Q: The target is an archaeal exosome protein: MADDRFSVRVHVSAMDDANIVQQALQAWLGEVDIERSSYASHAGPTMMTLSVDLRRKADLRIAWAGLEVRALNTLLGEVVERLDDEGGLHFRVDLDHLVAGRAALAPPGAARSAKVRCKVAVYPGQTAEDRIRDMIEVALKNTR

The starting minibinder is: MKKKIEVKLSFIKENGEFGEAEYELSVFVDGKFEATIKLEDFDEYDAEYMKDAILMILNLQQQ

Backbone model:
């Protein structure tokens, strides 16, 4: 049985502070597990990947509701354009805004962003588009 | 005293789950291979950013 997923991944170079980015992710997503993977080479400084993989319904609702209203409205109008062939929605959250407390959309392919993928379980009579629109509309009722 | 540093980005394979790929950065100093850095679960935009960031950092460190 497939489950809904909301995944966030951030690759942090040594030009940024991974602890500050992690704190910003926690402010957005709440008390969730954040996995840290470090990269090291003898030639340079350590770099980090921060990963979040949300599967619980309440955690997904918090993640969606934490996006700013402008981001939610943009996503609502662009769901079809942002769906992949597997029914996952892709978008990016700008790190500079996120560190400042705003989970705002970044352009596609933007550097220094958190990459988000939301995949939903689709049952007979449903589409991924409709399920994702419903999630966004619920989030719009719960944001400020 | 300053050495020529080059970083090459190579695509290795697709990863199935997050829709991303494995890349590899190869570091060359004065044309000689020195190191690789494995980038797991990157897309091409993140990999290019990381390549550029690492090159900048390595050049700053030899100053």
């Amino acid at each position: 049985m497939a489950d809904d997923r909301f995944s966030v991944r951030v690759h942090v170079s040594a030009m940024d502070d991974a602890n500050i980015v992690q704190q910003a992710l926690q402010a957005w997503l709440g008390e969730v597990d954040i996995e840290r993977s470090s990269y090291a080479s003898h030639a340079g400084p350590t770099m980090m990947t921060l990963s979040v993989d949300l599967r619980r319904k309440a955690d997904l609702r918090i993640a969606w509701a934490g996006l700013e209203v402008r981001a939610l409205n943009t996503l609502l109008g662009e769901v079809v354009e942002r769906l992949d062939d597997e029914g996952g929605l892709h978008f990016r959250v700008d790190l500079d805004h996120l560190v400042a407390g705003r989970a705002a959309l970044a352009p596609p392919g933007a550097a220094r962003s958190a990459k988000v993928r939301c995949k939903v379980a689709v049952y007979p009579g449903q589409t991924a588009e409709d399920r994702i629109r419903d999630m966004i509309e619920v989030a719009l009722k719960n944001t400020r | 005293m300053k050495k020529k540093i080059e970083v090459k980005l190579s695509f290795i394979k697709e990863n199935g789950e997050f829709g991303e790929a494995e890349y590899e950065l190869s570091v060359f100093v004065d044309g000689k291979f020195e190191a690789t850095i494995k980038l797991e679960d990157f897309d091409e935009y993140d990999a290019e950013y990381m390549k550029d960031a690492i090159l900048m950092i390595l050049n700053l460190q030899q100053q």

All structures and binding effects discussed here are predicted by computation, not measured.

What does L39F do in the binder's third strand?

A: Predicted binding is weaker. Leu39 only grazes the target's Tyr39. A rigid ring may fit poorly there, but the variant has no reliable pose to show it.

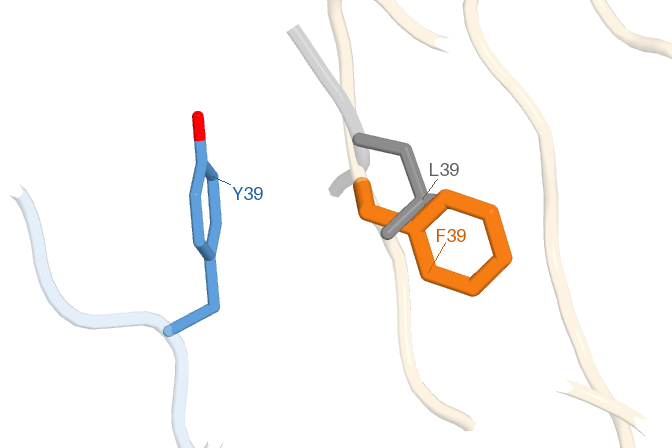
L39F beside target Tyr39, with the old side chain gray, the new one orange and target residues blue. The close-ups each come from a single predicted structure, whose polar contacts are dashed; a bond that most other predictions lack is treated as absent in the text.

Q: What about E20M with M50I?

A: The pair ranks worse than the start. The binder's loop residue Glu20 forms salt bridges with target Arg9 and Lys115, while its helix residue Met50 rests against target His11, Ser13 and Met47. Losing the charge or adding a branched side chain could hurt, though the new geometry is uncertain.

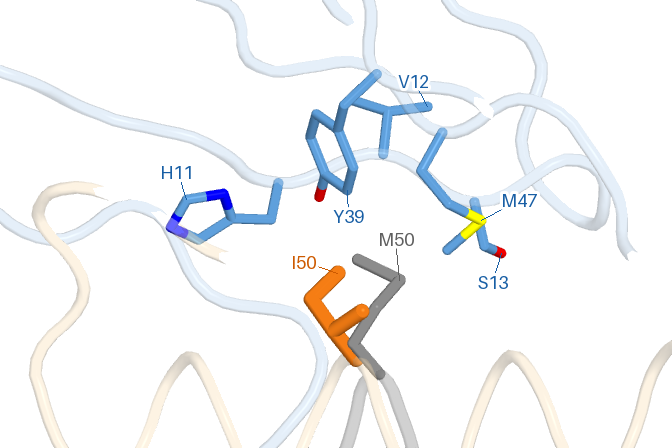
M50I with target His11, Ser13 and Met47.

Q: And F42Y with D46K?

A: Computed binding goes down sharply, so the start remains the best design so far. Binder Phe42 and Asp46 both touch target His11, and Asp46 pairs with target Arg92. No dependable pose emerges, but lysine would plausibly repel that arginine, and the added hydroxyl may also cost something.

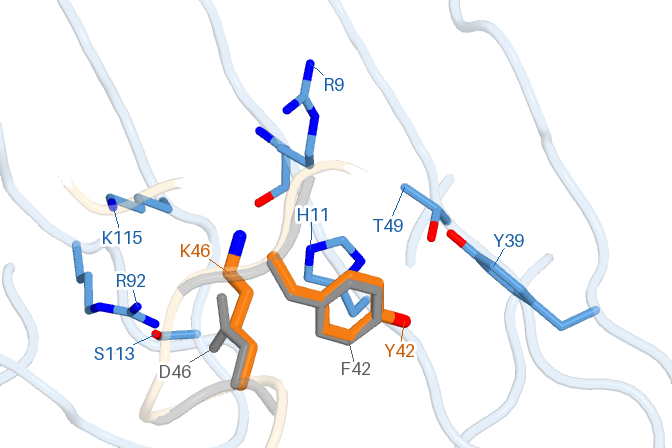
F42Y and D46K overlaid on the earlier pose, near target His11, Tyr39 and Arg92.

Q: How does A35E, in the third strand, fare?

A: Predicted binding is stronger, and the replacement is kept. Ala35 makes no lasting contact, whereas glutamate reaches the target's Ser41, His42 and Ala43, hydrogen bonding to the backbone of the last two. A carboxylate suits exposed backbone NH groups, which probably explains the gain.

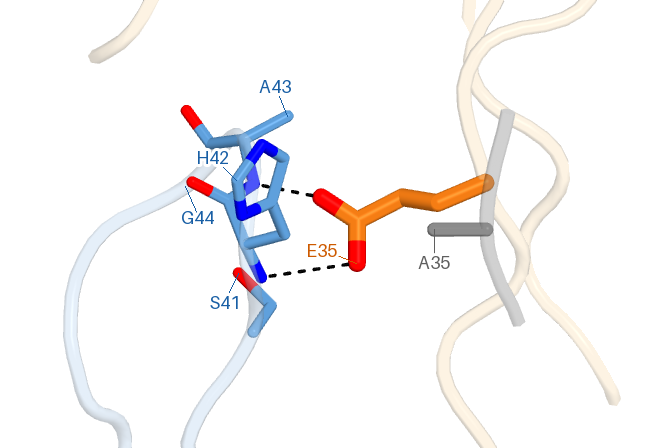
A35E beside target Ser41, His42 and Ala43.

Q: What happens with D46Q and M50F in the helix?

A: This variant ranks better and becomes the best design so far. Phe50 keeps methionine's partners and adds target Val12 and Tyr39, suggesting that the ring covers this patch more fully. Gln46 trades the salt bridge to target Arg92 for contact with Ala111 and a hydrogen bond to Lys115. Either replacement could be responsible.

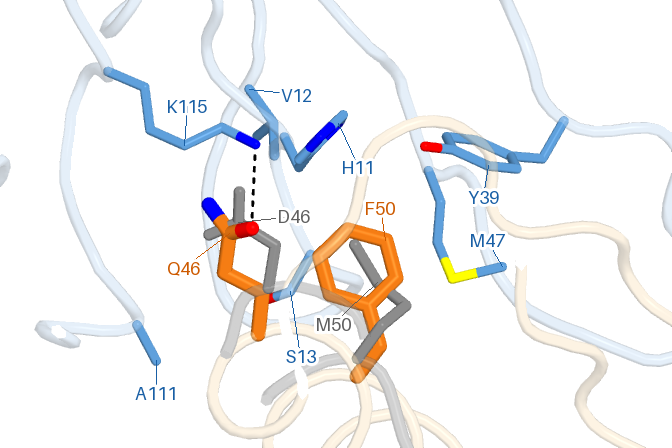
M50F and D46Q with target His11, Val12, Tyr39, Ala111 and Lys115.

Q: What about E20N with D41I?

A: The pair is strongly disfavored by the calculation. In the best design so far, Glu20 bridges to target Arg92 and Lys115, while Asp41 pairs with target Arg9 and makes backbone hydrogen bonds to His11 and Lys115. Removing two acids from this basic surface is a likely cause, although the variant cannot be placed reliably.

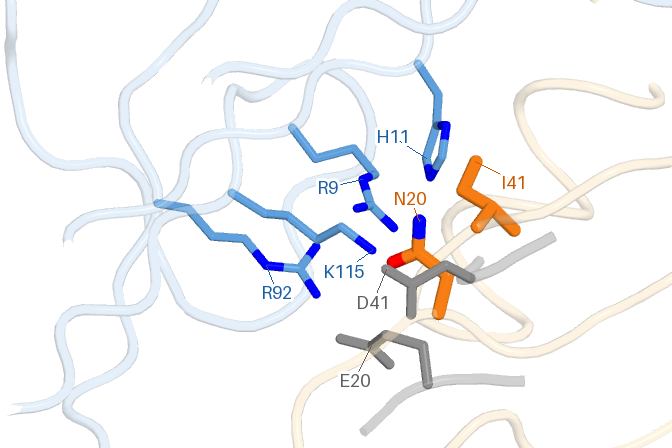
D41I and E20N overlaid on the earlier pose, near target Arg9, His11, Arg92 and Lys115.

Q: And Y49D, in the helix?

A: Computed binding is about the same, and Tyr49 stays. Its ring lies against target Ser13, Ala111 and Arg112, with a hydrogen bond to the arginine; aspartate retains only Ala111. The contacts do not explain why that loss costs so little.

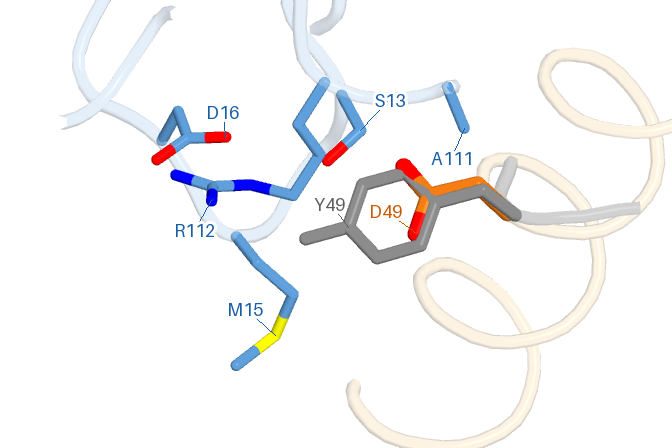
Y49D with target Ser13, Ala111 and Arg112.

Q: How do D41N and I57Y do together?

A: The predicted effect is positive, and both carry forward. In the helix, Tyr57 keeps isoleucine's contacts with target Ala14, Met15 and Pro45 and adds Gly44. Binder Asn41 retains the backbone hydrogen bond to target His11 but loses the links to Arg9 and Lys115. Broader packing by the ring may help, though neither replacement is seen alone.

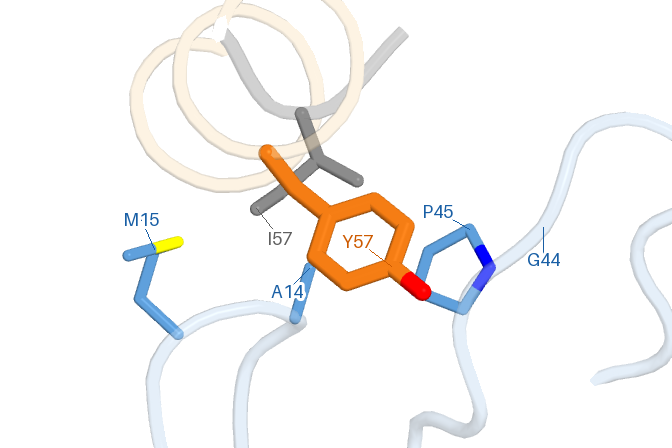
I57Y with target Ala14, Met15, Gly44 and Pro45.

Q: What comes of F18Y with I54L?

A: Computed binding goes up, making this the best design so far. In a binder loop, Tyr18 still lies against target Asp84 and His90, and now hydrogen bonds to Asp84, Glu86 and Arg117. In the helix, Ile54 rests on target Pro45, which Leu54 only brushes. A hydroxyl seems suited to the charged patch, but the gain belongs to the pair.

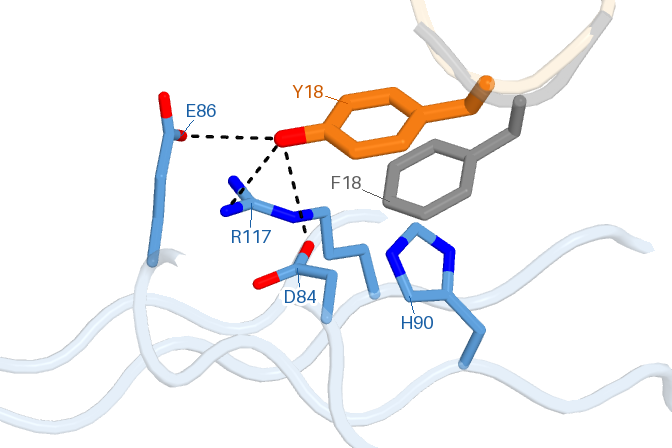
F18Y with target Asp84, Glu86, His90 and Arg117.

Q: What if Y18F is combined with A53S?

A: The ranking is essentially unchanged, and neither is adopted. Phe18 loses the hydroxyl's hydrogen bonds, while Ser53 in the helix keeps alanine's contact with target Met15 and gains a hydrogen bond to Ser13. These effects may cancel, or the tyrosine hydroxyl may matter less than its contacts suggest.

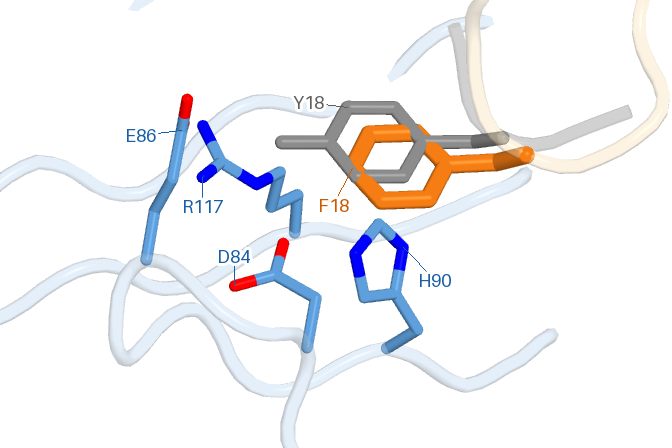
Y18F with target Asp84, Glu86, His90 and Arg117.

Q: And E20D with F42Y?

A: Predicted binding is much weaker. Asp20 keeps the salt bridges to target Arg9 and Lys115. Tyr42 stays against target His11 but hydrogen bonds to Tyr39 instead of packing against it, and binder Leu39 loses that tyrosine too. Both variants containing F42Y fare badly, which casts suspicion on the hydroxyl without isolating it.

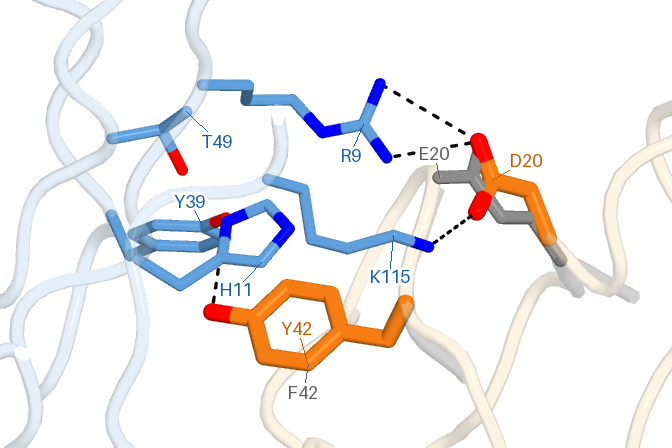
F42Y and E20D with target Arg9, His11, Tyr39 and Lys115.

Q: What do Y18H and A53W do?

A: They rank far worse. His18 keeps the hydrogen bond to target Asp84 but loses Glu86 and Arg117. Trp53 touches more of the target than alanine does, yet binder Gln46, Tyr49 and Tyr57 all lose contacts, so its bulk may unseat the helix.

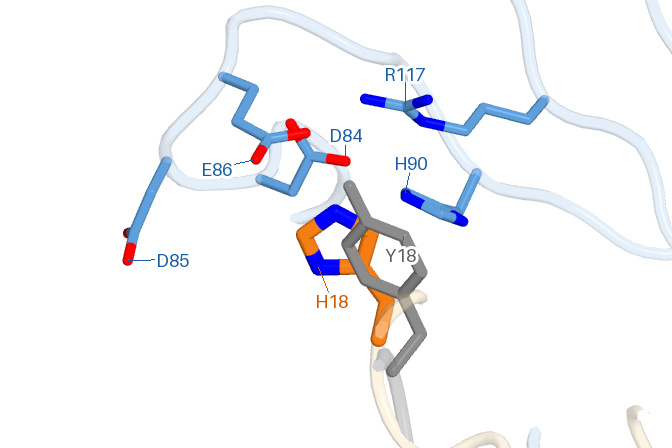
Y18H with target Asp84, Glu86, His90 and Arg117.

Q: How about Y18F with F50Q?

A: The predicted effect is negative. Phe18 again gives up hydrogen bonds. Gln50 gains one to the backbone of target Val12 but loses the ring's packing against His11 and Tyr39. Since Y18F is tolerated alongside A53S, losing Phe50 seems the likelier cause.

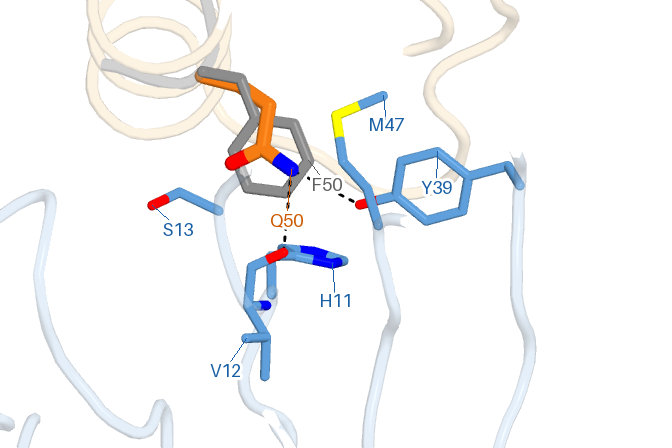
F50Q with target His11, Val12, Ser13, Tyr39 and Met47.

Q: And I37M, in the third strand?

A: Computed binding holds about level, so Ile37 stays. Methionine keeps the contact with target Met47 and loses Ser41, while binder Leu54 also picks up Met47. This position seems to accept either hydrophobic shape.

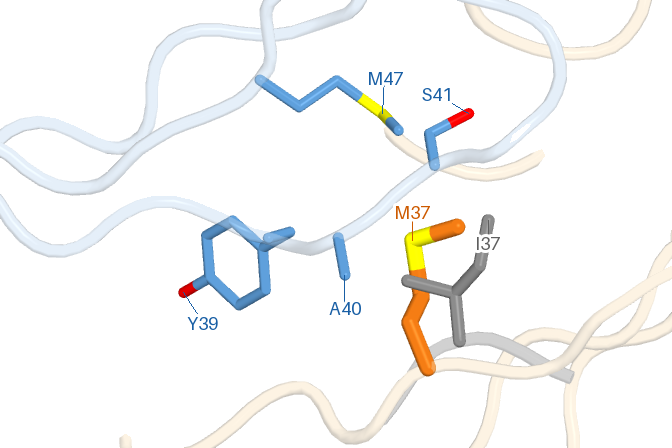
I37M with target Ser41 and Met47.

Q: What is the effect of E35H with F42Q?

A: The calculation heavily disfavors it. His35 loses glutamate's hold on the target loop from Ser41 to Ala43, and Gln42 keeps target His11 but loses Tyr39. Given the gain from A35E alone, losing those loop hydrogen bonds probably contributes.

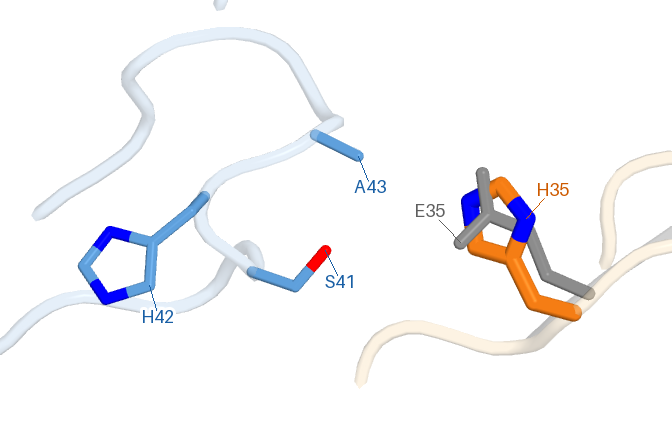
E35H beside target Ser41, His42 and Ala43.

Q: What about Q46L with A53I?

A: Computed binding falls steeply. Leu46 touches target His11 and Ala111 just as glutamine does, and Ile53 adds target Ala14. However, binder Asp43 loses its salt bridge to target Lys115, and binder Tyr49 and Tyr57 lose some packing. As with tryptophan, bulk at position 53 may shift the helix.

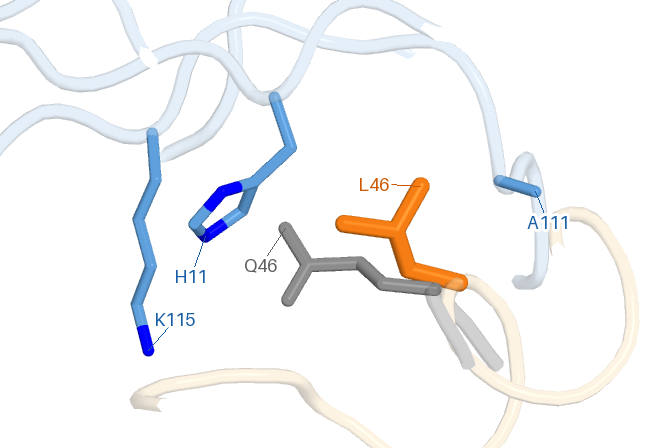
Q46L with target His11, Ala111 and Lys115.

Q: And F42H with D43W?

A: This variant ranks far worse. His42 keeps phenylalanine's partners, target His11 and Tyr39. In the adjoining binder loop, Trp43 merely lies against target Arg92 and Lys115, where aspartate forms salt bridges. Lost charge pairing is a plausible cause, though the more polar ring at 42 may contribute.

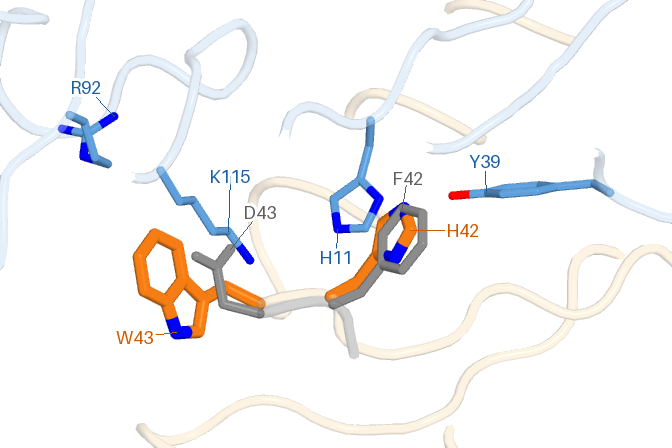
F42H and D43W with target His11, Tyr39, Arg92 and Lys115.

Q: Which design is best overall?

A: The one carrying F18Y, A35E, D41N, D46Q, M50F, I54L and I57Y. It ranks far better than the start, with a confidently predicted interface.

Its sequence is: MKKKIEVKLSFIKENGEYGEAEYELSVFVDGKFEETIKLENFDEYQAEYFKDALLMYLNLQQQ

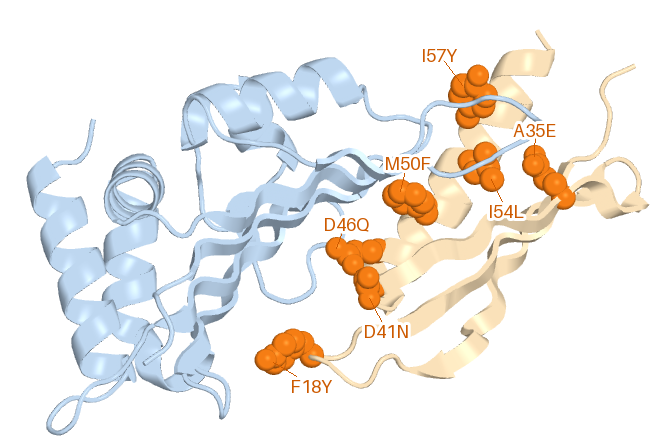
The final complex, with the target pale blue, the binder pale orange and side chains that differ from the start as orange spheres.

Q: What does this target want from a binder?

A: The predictions favor aromatic packing flanked by well-placed acids. Glutamate at binder position 35, facing the backbone of target His42 and Ala43, has the clearest support, because it helps on its own. Acids at binder positions 20 and 43 complement the target's Arg9, Arg92 and Lys115, while neutral amides serve at binder positions 41 and 46.

On the evidence of paired replacements, the calculations also favor phenylalanines at 42 and 50 against target His11 and Tyr39, tyrosine at 57 against target Met15 and Pro45, and tyrosine or perhaps phenylalanine at 18 against target Asp84 and His90. Binder positions 37 and 49 appear more forgiving.

They disfavor variants that remove the acids at 20, 35 or 43, put polar side chains at 42 or 50, place a positive charge at 46, or add much bulk at 39 or 53.